How does a small protein hold on to a surface where exposed leucines and isoleucines lie among charged side chains? It has to cover the greasy patches while leaving the nearby charges with water or a suitable partner. That was the problem posed by this target, an archaeal HTH arsR-type domain-containing protein.

The target sequence: MEEETIITHLLGNSPKVKVMDLLIIGRRLEYCISDLAEHAGVGRSTIYRMLDVMLKDKILVKKRKLGRIQLYQLNMENPRVKLLVKMFDELANINSEEEIKRQTMKVKVKR

We started from a 92-residue minibinder: GKLEELRKLMEEIFDEQIENAKEIAEALGMSEEQKERAYELLEDAKDELIEQILDEDDDDDDDIEYLLYKFRKLMMHFFFKVLYPFYYFRFR

Predicted complex (target, then binder):
């Protein structure tokens, strides 16, 4: 399925936007590399490069290990991350309200 | 025992994601009916998934980490499956 979210529709489909969008929707999930690649639809090598930057910028933090597999989570204590999450939530709410209004108007027109 | 601790951990992990889903449902402006349906689906998935994972346990400690890894993969898939339809609300 190639549906876009509010964020990817607005900001484009670049790997960085797709990964950030995923992390914000799943803000309490803990991800390994393969989870990020699969659910964001981004290649593993791209994830590795992004991961280095995101850890340095404290966007992601290391969490528990399961055997050899390191898990990562969105750093909700980072003020920049908090702001992005808030922006995302507000944009999603605006879009939902507009879609409801549009569907209501569509029904009235079709009498 | 180990199985009881594994069950508690899986319940704890899944319950945290149900709380995550509630936060997202509020942000998306889902109706009370939509929320109730989504939470019911997640609660049912939790119970079914935990029982599935516990039924697969035949071996020792290395199986615990693998079982948790498997649990997370399935839980994540289910979480997005339930919420994604509300997130892609816009049509073409």
């Amino acid at each position: 399925m190639e549906e876009e979210t509010i964020i990817t529709h607005l900001l484009g489909n670049s790997p960085k936007v797709k990964v950030m969008d995923l992390l914000i929707i799943g803000r309490r999930l803990e991800y390994c590399i393969s989870d990020l690649a699969e659910h964001a639809g981004v290649g593993r090598s791209t994830i590795y490069r992004m991961l280095d930057v995101m850890l340095k910028d404290k966007i992601l933090v290391k969490k528990r290990k399961l055997g050899r597999i390191q898990l990562y989570q969105l750093n909700m204590e980072n003020p920049r991350v908090k702001l992005l999450v808030k922006m995302f939530d507000e944009l999603a709410n605006i879009n939902s309200e507009e879609e409801i209004k549009r569907q209501t108007m569509k029904v009235k027109v079709k009498r | 025992g180990k199985l009881e601790e594994l069950r508690k951990l899986m319940e704890e992990i899944f319950d945290e994601q149900i709380e995550n889903a509630k936060e997202i449902a509020e942000a998306l402006g889902m109706s009370e009916e939509q929320k109730e349906r989504a939470y019911e689906l997640l609660e049912d998935a939790k119970d079914e998934l935990i029982e599935q994972i516990l039924d697969e346990d035949d071996d020792d400690d290395d199986d615990i980490e693998y079982l948790l890894y498997k649990f997370r993969k399935l839980m994540m898939h289910f979480f997005f499956k339930v919420l994604y339809p509300f997130y892609y609300f816009r049509f073409r």

Its first and third helices supplied most of the contacts, and it served as our initial lead. Every structure and binding outcome here was computed, and none was measured. All substitutions were in the binder.

## Variant 1: R72W and F89H

Here R72W and F89H were predicted to lower binding sharply. On helix 3, R72 had formed a salt bridge with target D35. Tryptophan kept a hydrogen bond there and touched target C32 and L66, but the charge pairing vanished and the binder shifted. The loop histidine found no steady partner. Either change could have contributed.

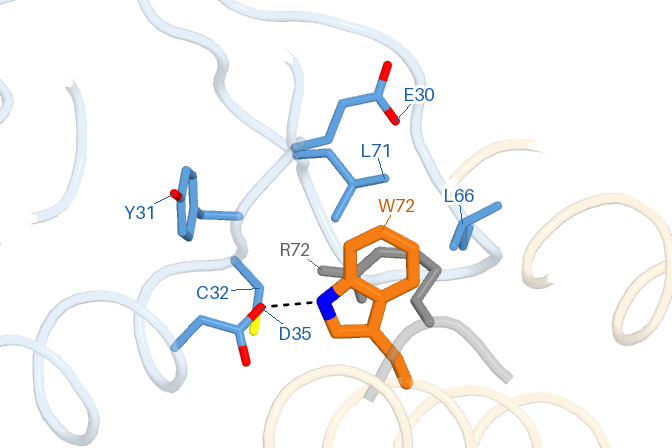
R72W near target E30, C32, D35 and L66, with the old side chain gray, the new one orange and target residues blue. Here and below, any dashes link polar atoms that lie close in one sampled model; the description keeps to bonds found in a majority of the models.

## Variant 2: Y87A

Y87A seemed to hurt predicted binding. This helix 3 tyrosine had rested against target T5, I25 and F88 and hydrogen-bonded to D21. Alanine retained I25 and made a backbone bond to I6, but apparently could not replace the large, polar-tipped ring.

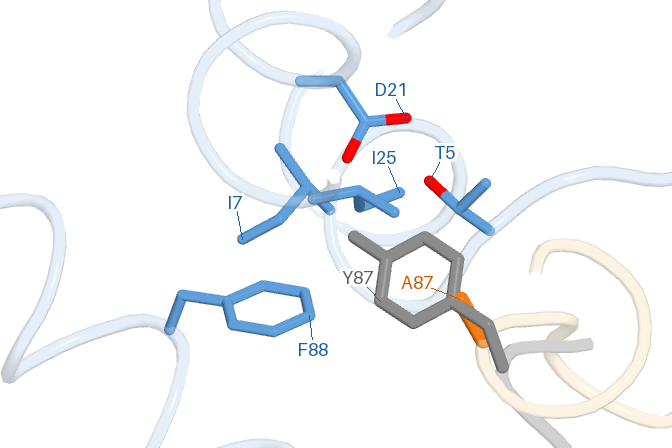
Y87A with target T5, D21, I25 and F88.

## Variant 3: E16D and M76E

The binder was altered by E16D and M76E, and its modelled grip loosened greatly. M76, on helix 3, had lain against target L29, Y31, D35 and H39. Glutamate held none of them, perhaps repelled by D35. On helix 1, the shorter D16 also largely withdrew from target R28.

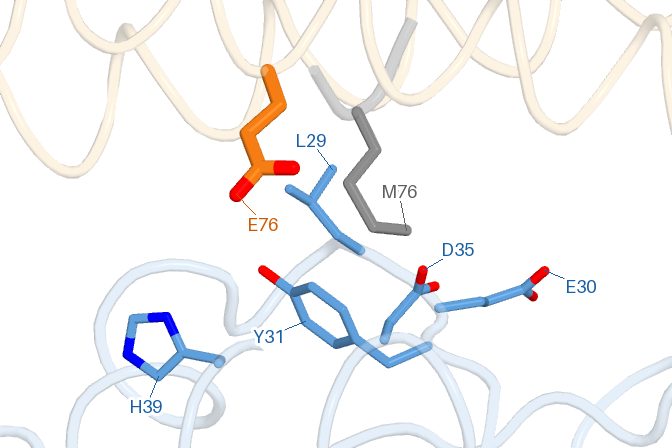
M76E with target L29, Y31, D35 and H39.

## Variant 4: F80V

Here F80V was predicted to weaken binding severely. From helix 3, phenylalanine had covered target L22, I25, L29 and H39. With valine, no reliable complex emerged, suggesting that it was too short for this largely hydrophobic patch.

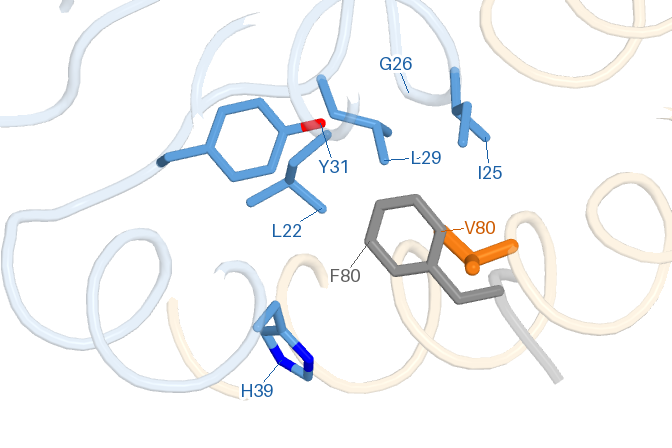
F80V with target L22, I25, L29 and H39.

## Variant 5: Y84F and F89H

Y84F with F89H appeared to harm computed binding. Position 84, on helix 3, lost its hydroxyl and its faint touch on target I25, while H89 gained contact with target I6. These small changes did not explain the decline.

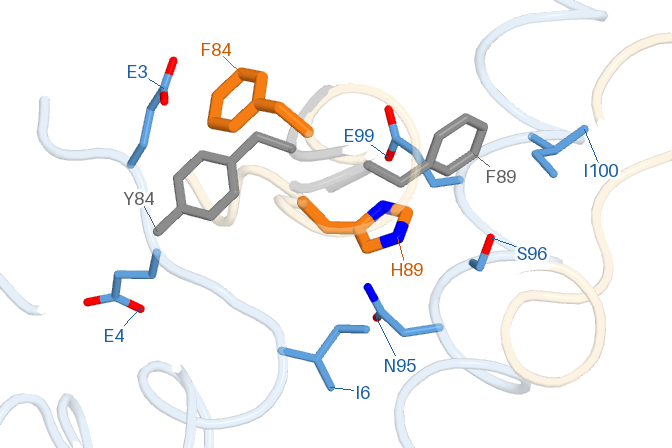
F89H and Y84F with target E4, I6 and N95.

## Variant 6: L9R

L9R came next, and the predicted grip became far weaker. On helix 1, leucine had only grazed target R64, and arginine yielded no dependable pose. Charge repulsion or a disturbed binder fold was possible, though neither was demonstrated.

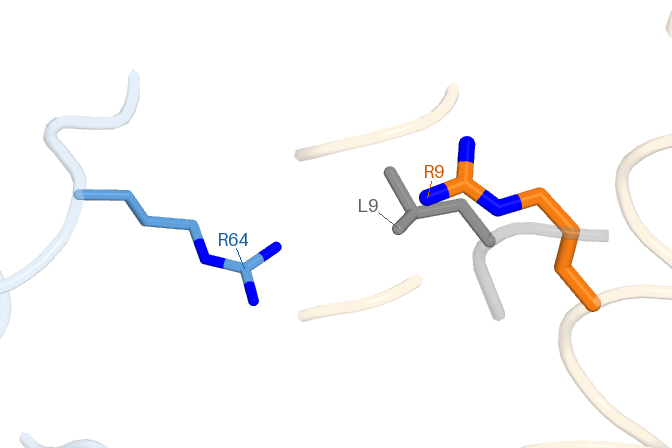
L9R with target R64.

## Variant 7: E65D and M76K

Here E65D and M76K, both on helix 3, raised predicted binding and became the current lead. D65 preserved contacts with target L66 and G67. K76 still lay against target L29 and Y31, but added a salt bridge to D35 and a hydrogen bond to E30's backbone. Binder R72 meanwhile switched its salt bridge from D35 to E30. Lysine's greasy stem and charged tip plausibly suited this mixed patch, although neither substitution was tested alone.

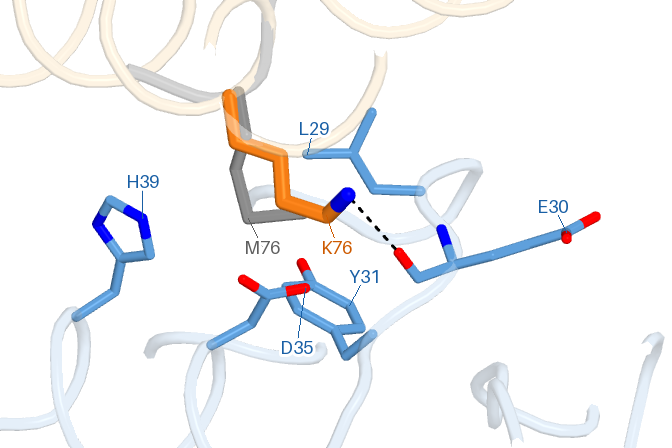
M76K with target L29, E30, Y31 and D35.

## Variant 8: A27G and F91L

A27G with F91L seemed to hurt predicted binding badly, leaving no credible pose. A27 had touched target D89 and made a backbone bond to N93, whereas F91, in the terminal loop, had no steady partner. Glycine may have destabilized helix 1, but the effects could not be separated.

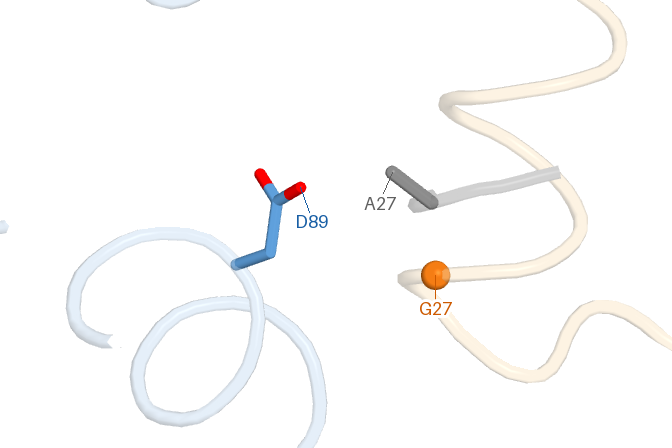
A27G with target D89.

## Variant 9: R72L and F80S

The binder received R72L and F80S, and its modelled hold slackened greatly. Leucine could not maintain the salt bridge to target E30, and small, polar serine abandoned target L22, L29, Y31 and H39. Both losses probably mattered.

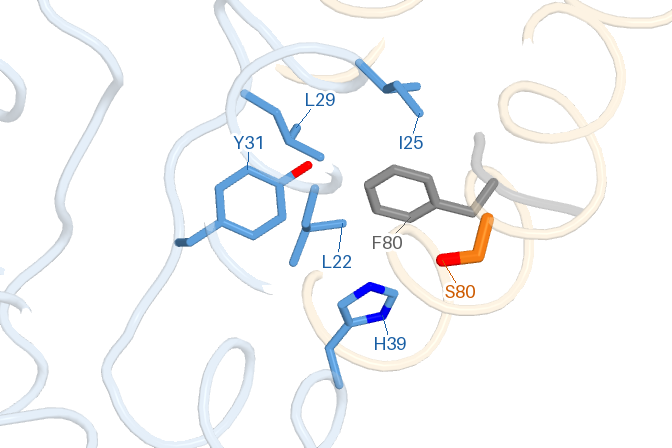
F80S with target L22, L29, Y31 and H39.

## Variant 10: E23Q

Here E23Q alone was predicted to reduce binding steeply. This helix 1 glutamate had formed salt bridges with target R27 and R28. Glutamine kept only a hydrogen bond to R28. Because the shapes are so similar, the result pointed to the negative charge.

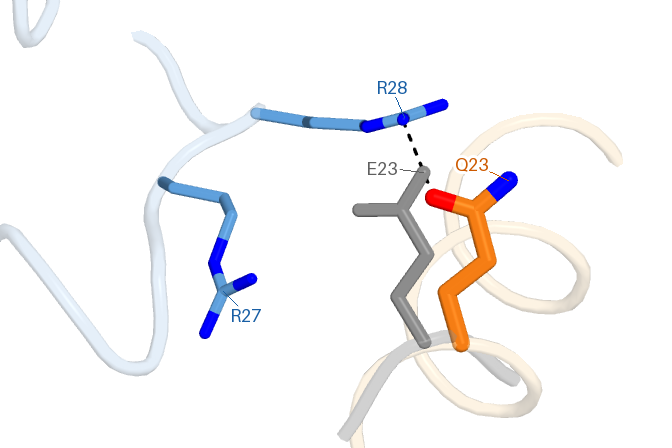
E23Q with target R27 and R28.

## Variant 11: Y69I and K76R

Y69I with K76R appeared to impair computed binding. On helix 3, isoleucine touched target L66 and I69, as tyrosine had. R76 kept the salt bridge to target D35 but lost L29 and the E30 backbone, while binder K73 lost S34 and D35. Arginine's broader tip may have fitted poorly, though isoleucine could also have been responsible.

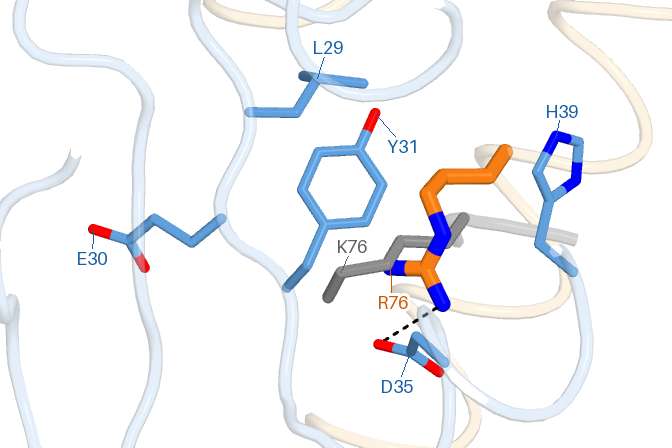
K76R with target L29, E30, Y31 and D35.

## Variant 12: Y69L

We then came to Y69L, which tightened the predicted grip and joined the current lead. Leucine met the same hydrophobic target residues, L66 and I69, and binder H77 gained a hydrogen bond to target E38. Perhaps the helix settled better, but the local contacts offered no clear explanation.

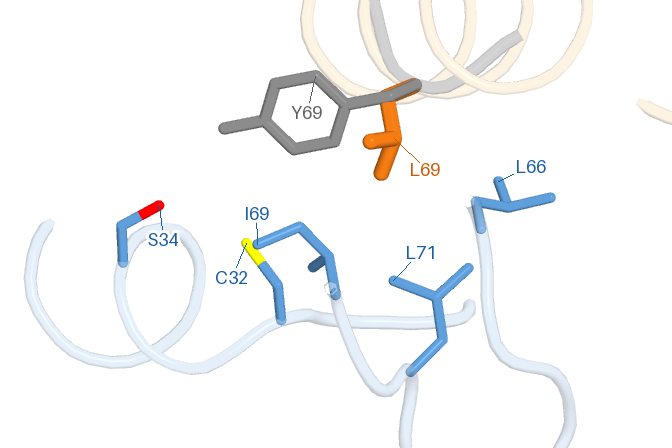
Y69L with target L66, I69 and L71.

## Variant 13: R92L

Here R92L left predicted binding about the same and was not retained. The terminal arginine had lacked a steady partner. Leucine touched target R102, but that peripheral contact seemed to add little.

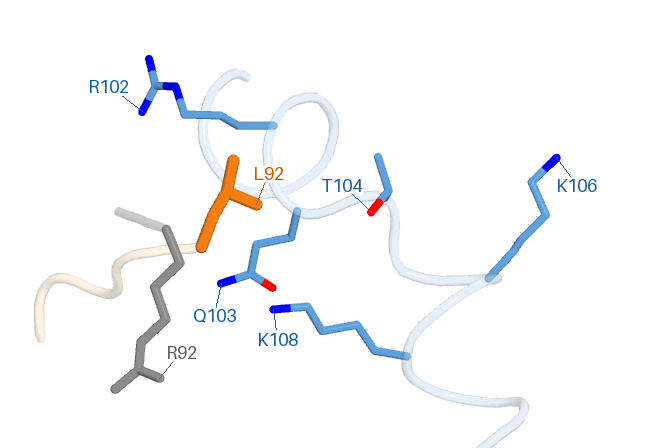
R92L with target R102 and Q103.

## Variant 14: A27E and F89D

A27E with F89D seemed very damaging to modelled binding, and no convincing complex formed. Glutamate put a negative charge where alanine had touched target D89. Aspartate removed a ring that, in the current lead, lay against target I6, H9 and N95. Repulsion, lost packing or both could have been responsible.

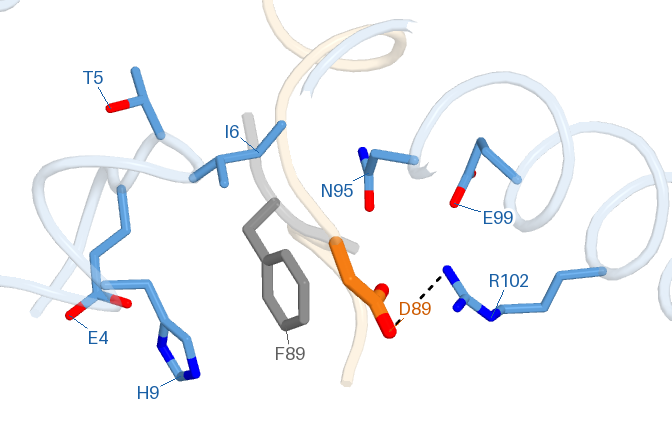
F89D with target I6, H9 and N95.

## Variant 15: L69M and R90V

The binder was changed by L69M and R90V. Its predicted grip weakened drastically, with no trustworthy pose. Flexible methionine replaced the leucine against target L66 and I69, and valine replaced a loop arginine that had only brushed target E99. The contacts did not account for so large a drop.

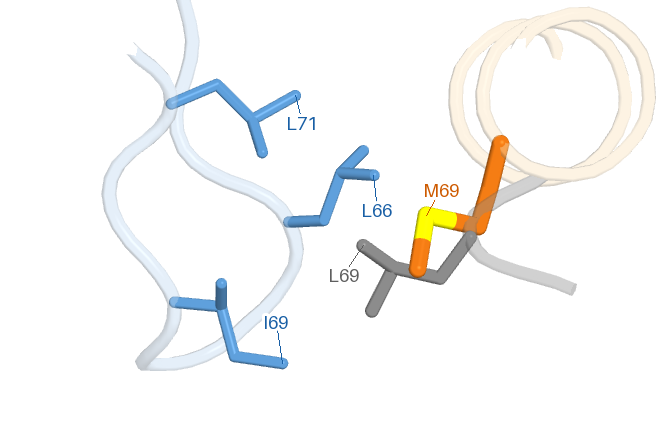
L69M with target L66, I69 and L71.

## Variant 16: F80L and Y84R

Here F80L and Y84R increased predicted binding and were carried into the current lead. L80 kept the contacts with target L22, L29 and H39, apparently reaching where smaller residues could not. Y84 had scarcely touched target H39, but R84 hydrogen-bonded to its backbone, lay against I25 and formed a salt bridge with D21. Those additions offered a plausible explanation, though the gain belonged to the pair.

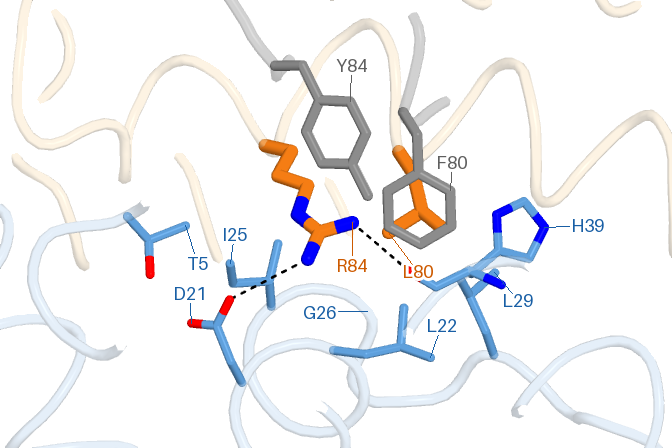
F80L and Y84R with target D21, L22, I25, L29 and H39.

## Variant 17: R7K and E16Q

R7K with E16Q seemed to hurt predicted binding. Neither helix 1 position had a steady target contact before or after. Elsewhere, binder A27, F89 and R90 lost polar links to target N93, N95 and E99, respectively, so the effect may have been indirect.

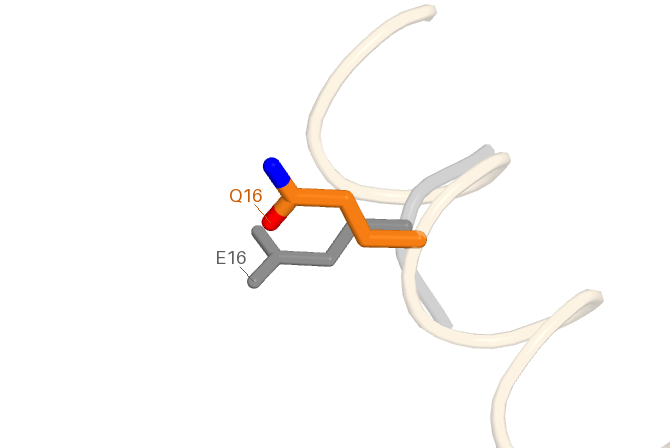
E16Q, with no target residue close enough to be drawn.

## What the predictions favored

The best design was variant 16, carrying E65D, Y69L, M76K, F80L and Y84R. Its interface was modelled with confidence, and its predicted binding was far better than at the start.

Its sequence: GKLEELRKLMEEIFDEQIENAKEIAEALGMSEEQKERAYELLEDAKDELIEQILDEDDDDDDDIDYLLLKFRKLMKHFFLKVLRPFYYFRFR

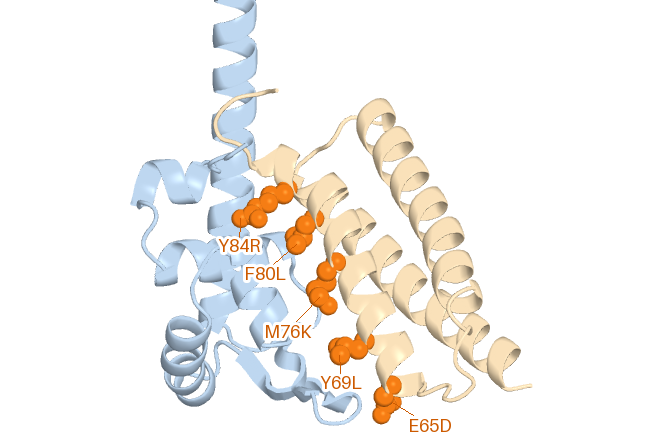
The final complex, with the target pale blue, the binder pale orange and side chains that differ from the start as orange spheres.

The predictions favored a third helix that combined hydrophobic packing with well-placed positive charges. That meant leucine at binder position 69 against target L66 and I69, leucine or phenylalanine at 80 over L22 and L29, and tyrosine at 87 against T5 and I25. Around these, binder R72, K76 and R84 paired with target E30, D35 and D21, respectively, although their individual contributions were never isolated.

On helix 1, the models favored a negative charge at 23 facing target R28, and keeping L9 and A27. In the terminal loop, the best design kept F89 against target I6 and H9. The predictions argued against small side chains at 80 or 87, neutralizing 23 and arginine at 9. Less certainly, because the evidence came from paired substitutions, they argued against uncharged residues at 72 and acids at 27, 76 or 89.